The target is a WYL domain-containing protein from Exiguobacterium sp., and the surface the binder covers is long and mixed. At one end is a strand rich in arginine. In the middle, a helix offers greasy side chains and an acidic residue. At the other end, a proline-containing loop with acidic neighbours leads to the end of another helix.

Target sequence: TLQSLTSDKMAESLQPVLHTDKKPKGMTSRSIDTIQKAISEGFVISFQYQGKFNERTRKFELRKDGEHYLVSPAHLLMDNGNYYLIGRDERIKEVRTYRVDRIVDCKAFEPMEEPVYVEPSYLSNMFNMYGGENEQLTLKFQESLMPTVVDRFGTDIRCRRLDDLWFEVKVDALFSDGFMMWLIQFGNQAEIIAPVERRETFKNKVAGLATMYQVETPAL

Starting binder sequence: SDDDQDEEDMKYTLKYYASMRALERLEERYARSGRLTPEVRARIRRRRERLEREYEEFRRRVRAR

In silico complex, binder last:
């Protein structure tokens, strides 16, 4: 590796490379490998985290005087050329986001004993919701489909119970053929309520299928 | 208000299902790494049962209102 040439000089020269979008292989790549394995195998990771640059020492100061963070990793994501670790900080029990290029001395620590959950909305908010054509849909589902709805949309949604059998949700989603196919699998246990344009689009799709199979639709 | 309570009740229900799913994913991670021993499986089962009991108690309180 480049470090085999003159390790002290190589370590000192890595700071200018980290200032650009192009990072050297080495410590960041090893952190990524460690984090990916920990996510896959369910390990808490231990690492130190860099803070602000100290111009007098020409070194980044470690947050918390170098105390190691303990994090249950959930996601490793790339955005605009930077890698981000998303996980539960085990000391405060809250989901946090960490820049991987600021992580040093990253190691698997101990097996994860508590599951980590990250809301889909957390990811959307963190990485800017330029999802383009998302829109608010009002959907109605039978109670038995609550796990399916939570799995798809998370818990950060407006939801109300209509009666013992039905509940209603307001969600942001991309209305597409893919969405309609997902919804069709639930048969008459799911319904688009609003906006009326999307309800009509779905109705027309169902009517087309009924015609193909020579099924008479109920008169309106 | 009754509307605020209904929203809070539904949020609790949503979080329950999310927690159950997260626990399921943790079990899958243990399985993938070959660490899903009988002891680990029993620990995960106890956590699942605890969540289920708490949710059933919550359900009973909601119905009693």
């Amino acid at each position: 590796t480049l470090q085999s040439l003159t390790s002290d000089k190589m370590a000192e020269s890595l700071q200018p490379v980290l200032h650009t979008d192009k990072k050297p292989k080495g410590m960041t790549s090893r952190s990524i490998d460690t984090i990916q394995k920990a996510i896959s195998e369910g390990f808490v990771i231990s690492f130190q985290y860099q803070g602000k640059f100290n111009e007098r020492t020409r070194k980044f100061e470690l947050r918390k005087d170098g105390e190691h963070y303990l994090v249950s990793p959930a996601h490793l994501l790339m955005d605009n050329g930077n890698y981000y670790l998303i996980g539960r900080d085990e000391r405060i029990k809250e989901v946090r986001t960490y820049r991987v290029d600021r992580i040093v001395d990253c190691k698997a620590f101990e097996p994860m004993e508590e599951p980590v959950y990250v809301e889909p909305s957390y990811l959307s908010n963190m990485f800017n919701m330029y999802g383009g054509e998302n829109e608010q849909l009002t959907l109605k589902f039978q109670e038995s489909l609550m796990p399916t709805v939570v799995d798809r949309f998370g818990t950060d949604i407006r939801c109300r119970r209509l009666d013992d059998l039905w509940f209603e949700v307001k969600v942001d989603a991309l209305f597409s053929d893919g969405f309609m196919m997902w919804l069709i699998q639930f048969g008459n246990q799911a319904e688009i309520i609003a906006p009326v344009e999307r309800r009509e689009t779905f109705k027309n799709k169902v009517a087309g299928l009924a015609t193909m199979y020579q099924v008479e639709t109920p008169a309106l | 208000s009754d509307d605020d309570q209904d929203e809070e009740d539904m949020k609790y229900t949503l979080k329950y299902y999310a927690s159950m799913r997260a626990l399921e994913r943790l079990e899958e991670r243990y399985a993938r790494s070959g660490r899903l021993t009988p002891e680990v499986r029993a620990r995960i089962r106890r956590r699942r049962e605890r969540l289920e009991r708490e949710y059933e108690e919550f359900r009973r309180r909601v119905r009693a209102r």

The structures here, like every change in binding, are predicted rather than measured.

Most of the modelled contact comes from the binder's helix 1. Its Met10 lies against target Cys159, Arg160 and Arg161, while Leu14 and Tyr17 cover target Met146 and Val150. Further along, Ala22, Leu23 and Leu26 meet target Pro115, and Arg29, Arg32 and Arg35 reach the stretch from Ile39 to Phe43. From helix 2, Arg47 pairs with target Glu113. The starting design is the first parent sequence.

## Step 1: R25D

Arg25 sits midway along the binder's helix 1. What does reversing its charge with the mutation R25D do?

Result: The mutation is expected to help, so R25D joins the parent sequence. Arg25 forms a salt bridge with target Asp151; Asp25 has no steady target contact. Binder Arg29 gains a hydrogen bond to the backbone of target Pro73. Asp25 lies about one helical turn from Arg29, so opposite charges may steady that arginine, though this is only an inference.

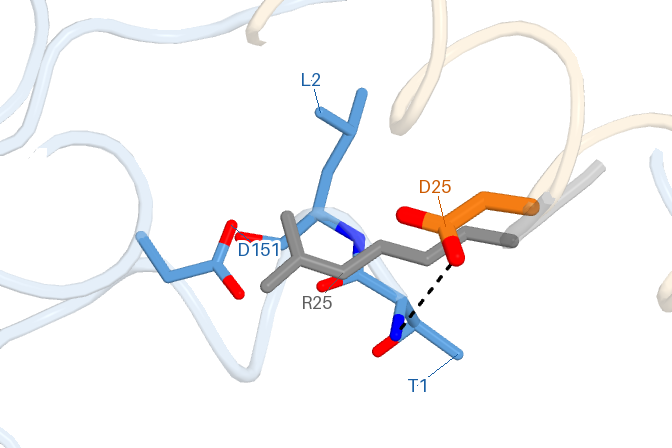
Binder mutation R25D in close-up, old side chain gray and new one orange, with target Thr1, Leu2 and Asp151 in blue. These views use one predicted model apiece and draw its polar contacts as dashes; the description keeps to bonds found in a majority of the models.

## Step 2: D25Y

The same position now carries aspartate. Is a large aromatic ring, D25Y, a better choice?

Result: This variant ranks lower, and the parent sequence keeps Asp25. Tyr25 only grazes target Leu5, and binder Arg29 loses its hydrogen bond to the backbone of target Pro73. A neutral ring cannot offer Arg29 the opposite charge that aspartate does, which may be part of the reason.

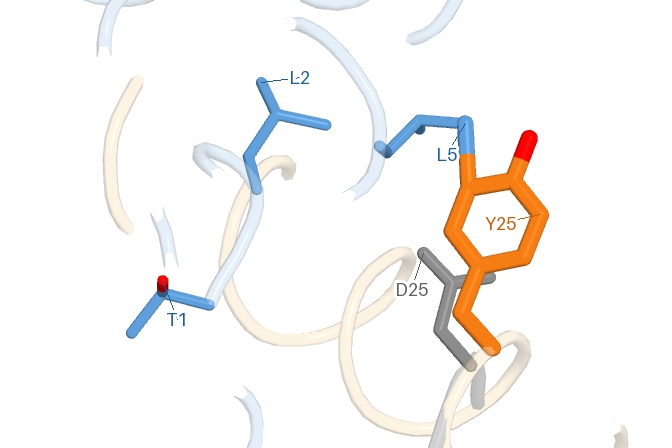
Binder mutation D25Y, with target Thr1, Leu2 and Leu5.

## Step 3: Y30A

Tyr30 lies in the second half of helix 1. Can its side chain be cut back to a methyl group by Y30A?

Result: The model expects a much weaker binder, and the mutation is dropped. Tyr30 rests on target Pro111 and hydrogen-bonds to the backbone of target Met112. Ala30 has only a slight touch with target Ser40, and the whole pose shifts, with binder Leu26 leaving target Met112 and Pro115. Alanine has neither the ring nor the hydroxyl, so the likely reading is that Tyr30 helps hold the helix in place.

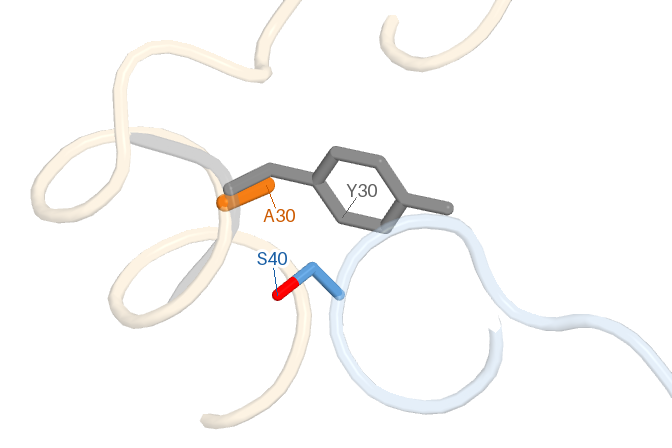
Binder mutation Y30A, the old binder laid onto the new pose, with target Ser40.

## Step 4: A18V

Ala18 is a small residue on helix 1. Does the slightly larger valine of A18V fill space usefully?

Result: Far less likely to bind, by the model; the parent sequence is unchanged. Ala18 sits against target Tyr117, but with Val18 the prediction no longer settles on a trustworthy arrangement, so there are no new contacts to read. The added bulk may simply not fit here.

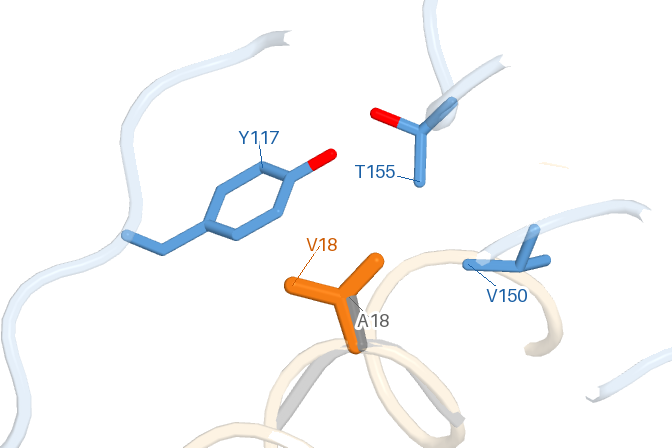
Binder mutation A18V, with target Tyr117, Val150 and Thr155.

## Step 5: D6N

Asp6 is near the start of helix 1. What follows from D6N, which removes its charge but hardly alters its size?

Result: The mutant ranks higher and becomes the new parent sequence, now carrying R25D and D6N. Asp6 has no steady target contact, whereas Asn6 lies against target Arg160 and Arg161 and hydrogen-bonds to the backbone of Arg161. Next to it, binder Glu7 gains a salt bridge with target Arg158. Charge alone would favor aspartate beside arginines, so the gain seems to rest on how the amide fits.

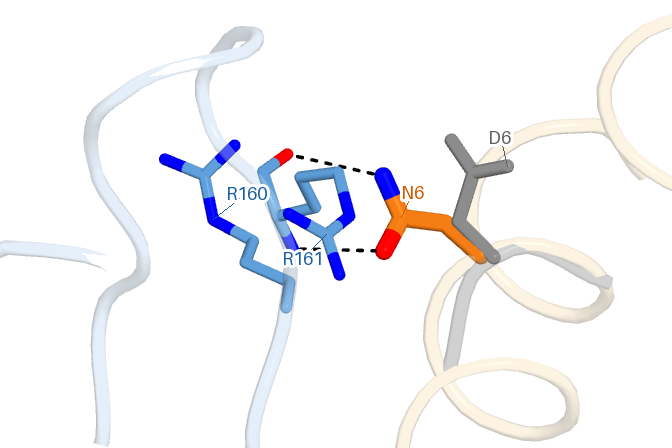
Binder mutation D6N, with target Arg160 and Arg161.

## Step 6: R35H

Arg35 is in the loop after helix 1. Will a shorter, aromatic histidine serve there, as in R35H?

Result: It is expected to hurt, and Arg35 stays. The arginine hydrogen-bonds to the backbone of target Glu41 and covers target Phe43; His35 keeps only packing against Glu41. Histidine's shorter reach is a plausible cause. Contacts elsewhere also change, some gained and some lost.

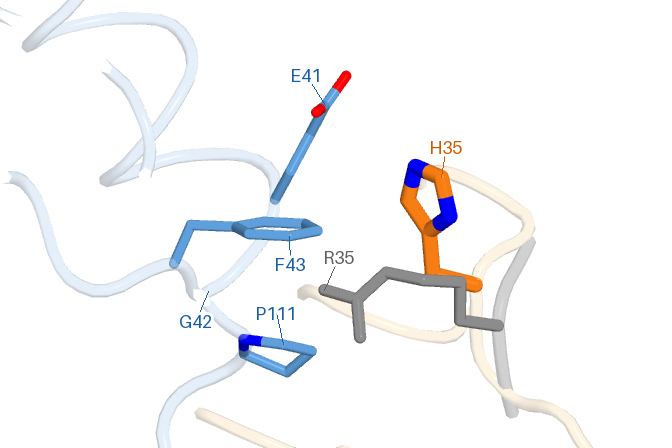
Binder mutation R35H, with target Glu41, Gly42, Phe43 and Pro111.

## Step 7: R32Y

Arg32 lies near the end of helix 1. Does it matter if R32Y trades its charge for a ring?

Result: Hardly at all: the two are expected to bind about equally well, and the parent sequence stands. Arg32 hydrogen-bonds to target Ser40, both backbone and side chain. Tyr32 gives up those bonds but still packs against Ser40, which may roughly compensate.

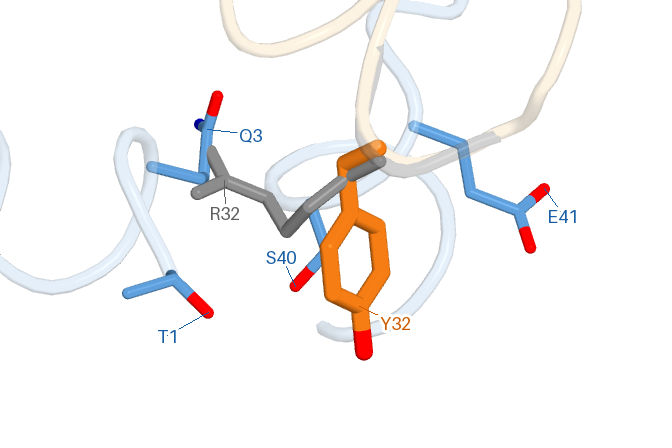
Binder mutation R32Y, with target Thr1, Gln3, Ser40 and Glu41.

## Step 8: L26Y

Leu26 is a greasy residue on helix 1. Would L26Y, adding a ring and a hydroxyl, improve on it?

Result: A weaker binder is expected, so the leucine remains. This is instructive, because Tyr26 makes more contacts: it keeps target Met112 and Pro115, adds Glu113 and Glu114, and hydrogen-bonds to the loop's backbone. Meanwhile binder Ala22 loses target Pro115 and Arg29 loses target Glu41. The larger side chain may gain its contacts at its neighbours' expense.

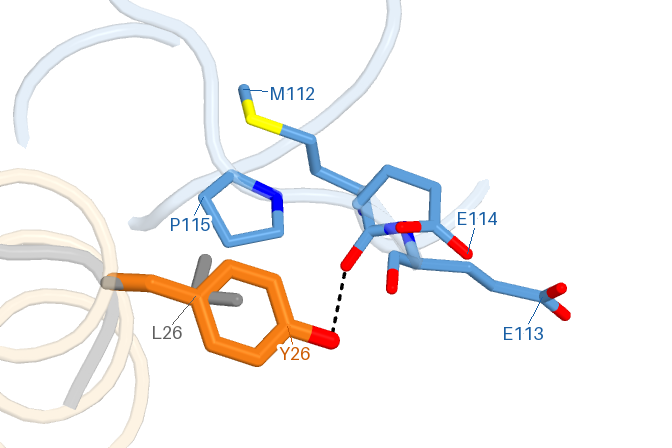
Binder mutation L26Y, with target Met112, Glu113, Glu114 and Pro115.

## Step 9: Y12F

Tyr12 is on helix 1, and Y12F removes only its hydroxyl. Is that oxygen needed?

Result: Apparently not; the ranking is about level, and the mutation is not kept. Neither Tyr12 nor Phe12 has a steady target contact, which fits the flat outcome. Binder Lys11 loses its salt bridge with target Asp156, without visible cost.

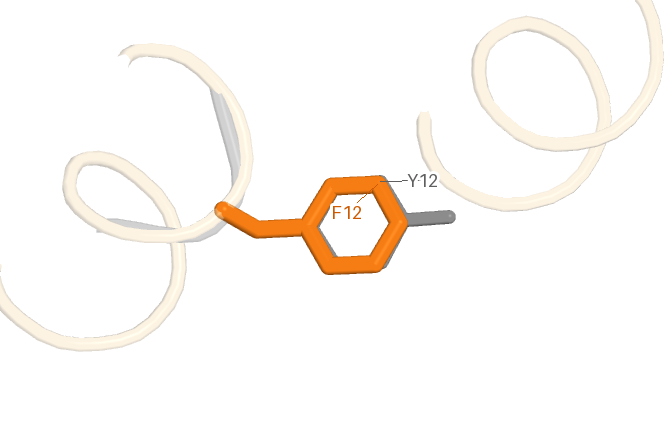
Binder mutation Y12F, with no target residue close enough to be drawn.

## Step 10: R21K

Arg21, on helix 1, becomes lysine in R21K. Does one positive side chain replace the other?

Result: Yes, with no real change predicted, and the parent sequence carries on as before. Both Arg21 and Lys21 only skim target Asp151, so little seems to depend on which is present.

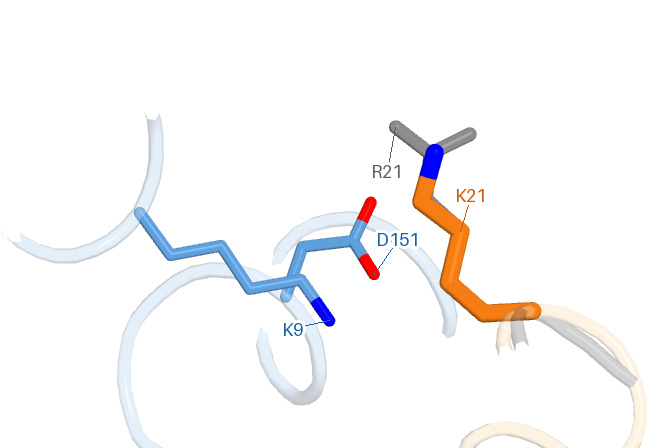
Binder mutation R21K, with target Lys9 and Asp151.

## Step 11: K11L

Lys11 is a charged residue early in helix 1. What happens when K11L makes this position greasy?

Result: Very little, as the model ranks the pair about even; lysine is retained. Lys11 hydrogen-bonds to the backbone of target Thr155 and forms a salt bridge with target Asp156. Leu11 has just a faint contact with Thr155. These polar links, probably exposed to water, seem to add little.

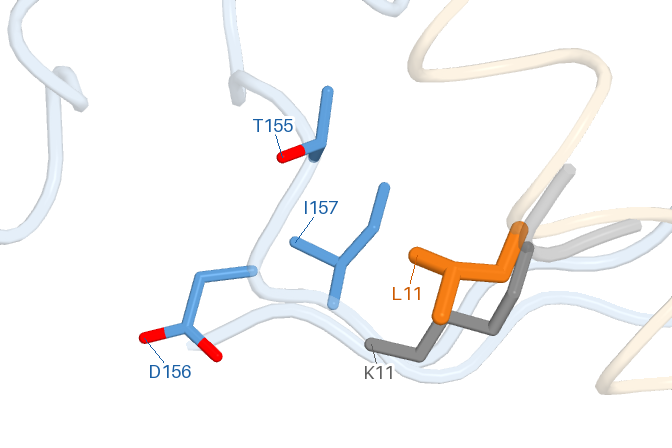
Binder mutation K11L, with target Thr155, Asp156 and Ile157.

## Step 12: E7Q

Glu7 neighbours Asn6 at the start of helix 1. How much does its negative charge matter when E7Q removes it?

Result: Not much: binding is expected to be about the same, and Glu7 stays. It has a salt bridge with target Arg158, while Gln7 merely brushes target Cys159 and Arg160. The salt bridge therefore looks dispensable.

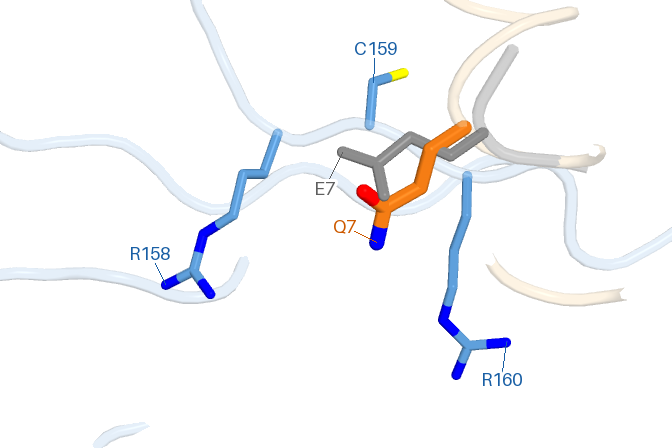
Binder mutation E7Q, with target Arg158, Cys159 and Arg160.

## Step 13: N6Y

Asn6 faces an arginine-rich strand. Might the broad ring of N6Y cover it better?

Result: No; it ranks far lower, and Asn6 is kept. Tyr6 retains the contacts with target Arg160 and Arg161, including the backbone hydrogen bond. The losses are next door: binder Glu7 leaves target Arg158, and Met10 leaves target Met146 and Phe167. The ring's bulk may disturb these neighbours.

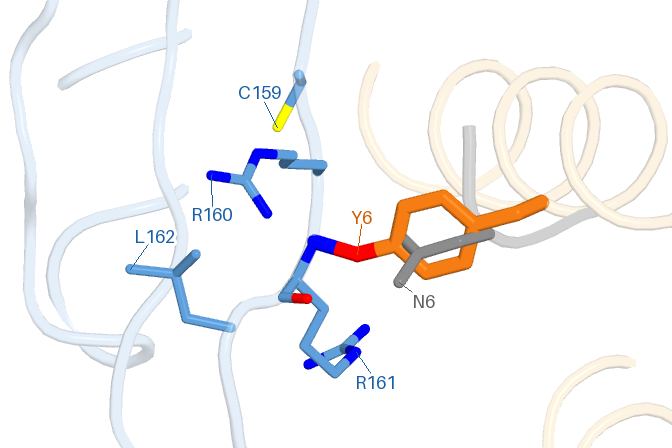
Binder mutation N6Y, with target Cys159, Arg160, Arg161 and Leu162.

## Step 14: R47K

Arg47 reaches the target from helix 2. Is lysine, in R47K, an equal substitute?

Result: Near enough, since no clear difference is predicted; the parent sequence holds. Arg47 hydrogen-bonds to the backbone of target Glu113 and forms a salt bridge with target Glu114. Lys47 keeps only the salt bridge, which suggests that positive charge matters more here than the extra hydrogen bond.

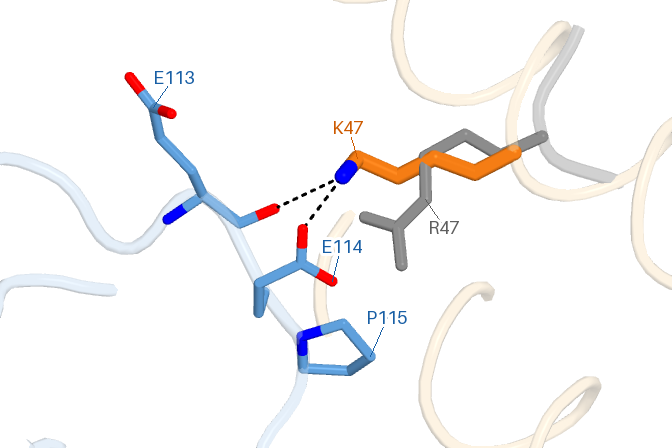
Binder mutation R47K, with target Glu113, Glu114 and Pro115.

## Step 15: R35N

Back in the loop after helix 1, can a short, neutral amide replace Arg35, as in R35N?

Result: This one is less likely to bind, by the model, and is set aside. Asn35 scarcely meets target Glu41 and loses target Phe43. As with histidine, the side chain is probably too short to do arginine's work.

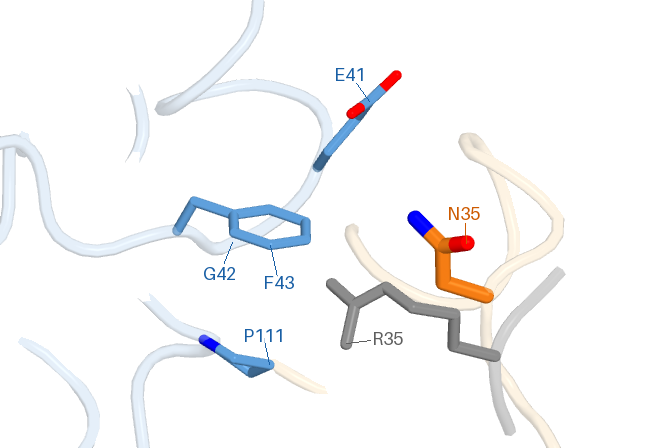
Binder mutation R35N, with target Glu41, Gly42, Phe43 and Pro111.

## The final design

The best design is the starting sequence with R25D and D6N, and it is predicted to be a much stronger binder than the start.

Final binder sequence: SDDDQNEEDMKYTLKYYASMRALEDLEERYARSGRLTPEVRARIRRRRERLEREYEEFRRRVRAR

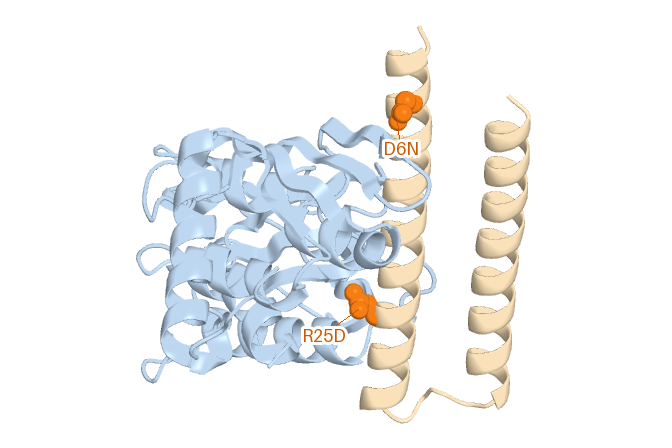
The whole final complex, target pale blue and binder pale orange, with side chains that differ from the start as orange spheres.

## What this target wants

The predictions favor a closely fitted helix 1. Near target Arg160 and Arg161, position 6 does best with a small, neutral amide; aspartate ranks lower and tyrosine much lower. Position 18, beside target Tyr117, should stay as small as alanine. Against target Met112 and Pro115, leucine at 26 beats tyrosine, even though tyrosine makes more contacts. Tyr30 should keep its ring and hydroxyl, since alanine is the only replacement tried and it fares badly.

Around target Glu41 and Phe43, position 35 wants arginine's length, as histidine and asparagine both rank lower. At 25, aspartate is preferred to arginine and tyrosine, though the contacts explain this only loosely.

Positions 7, 11, 12, 21, 32 and 47 tolerate the single swaps tried, so a visible salt bridge is not proof of importance. Met10, Leu14 and Tyr17 cover much of the greasy surface but are untested here. Binder Arg59 sits near target Arg161 with like charge, another open question. Above all, avoid adding bulk to helix 1 where it already fits snugly.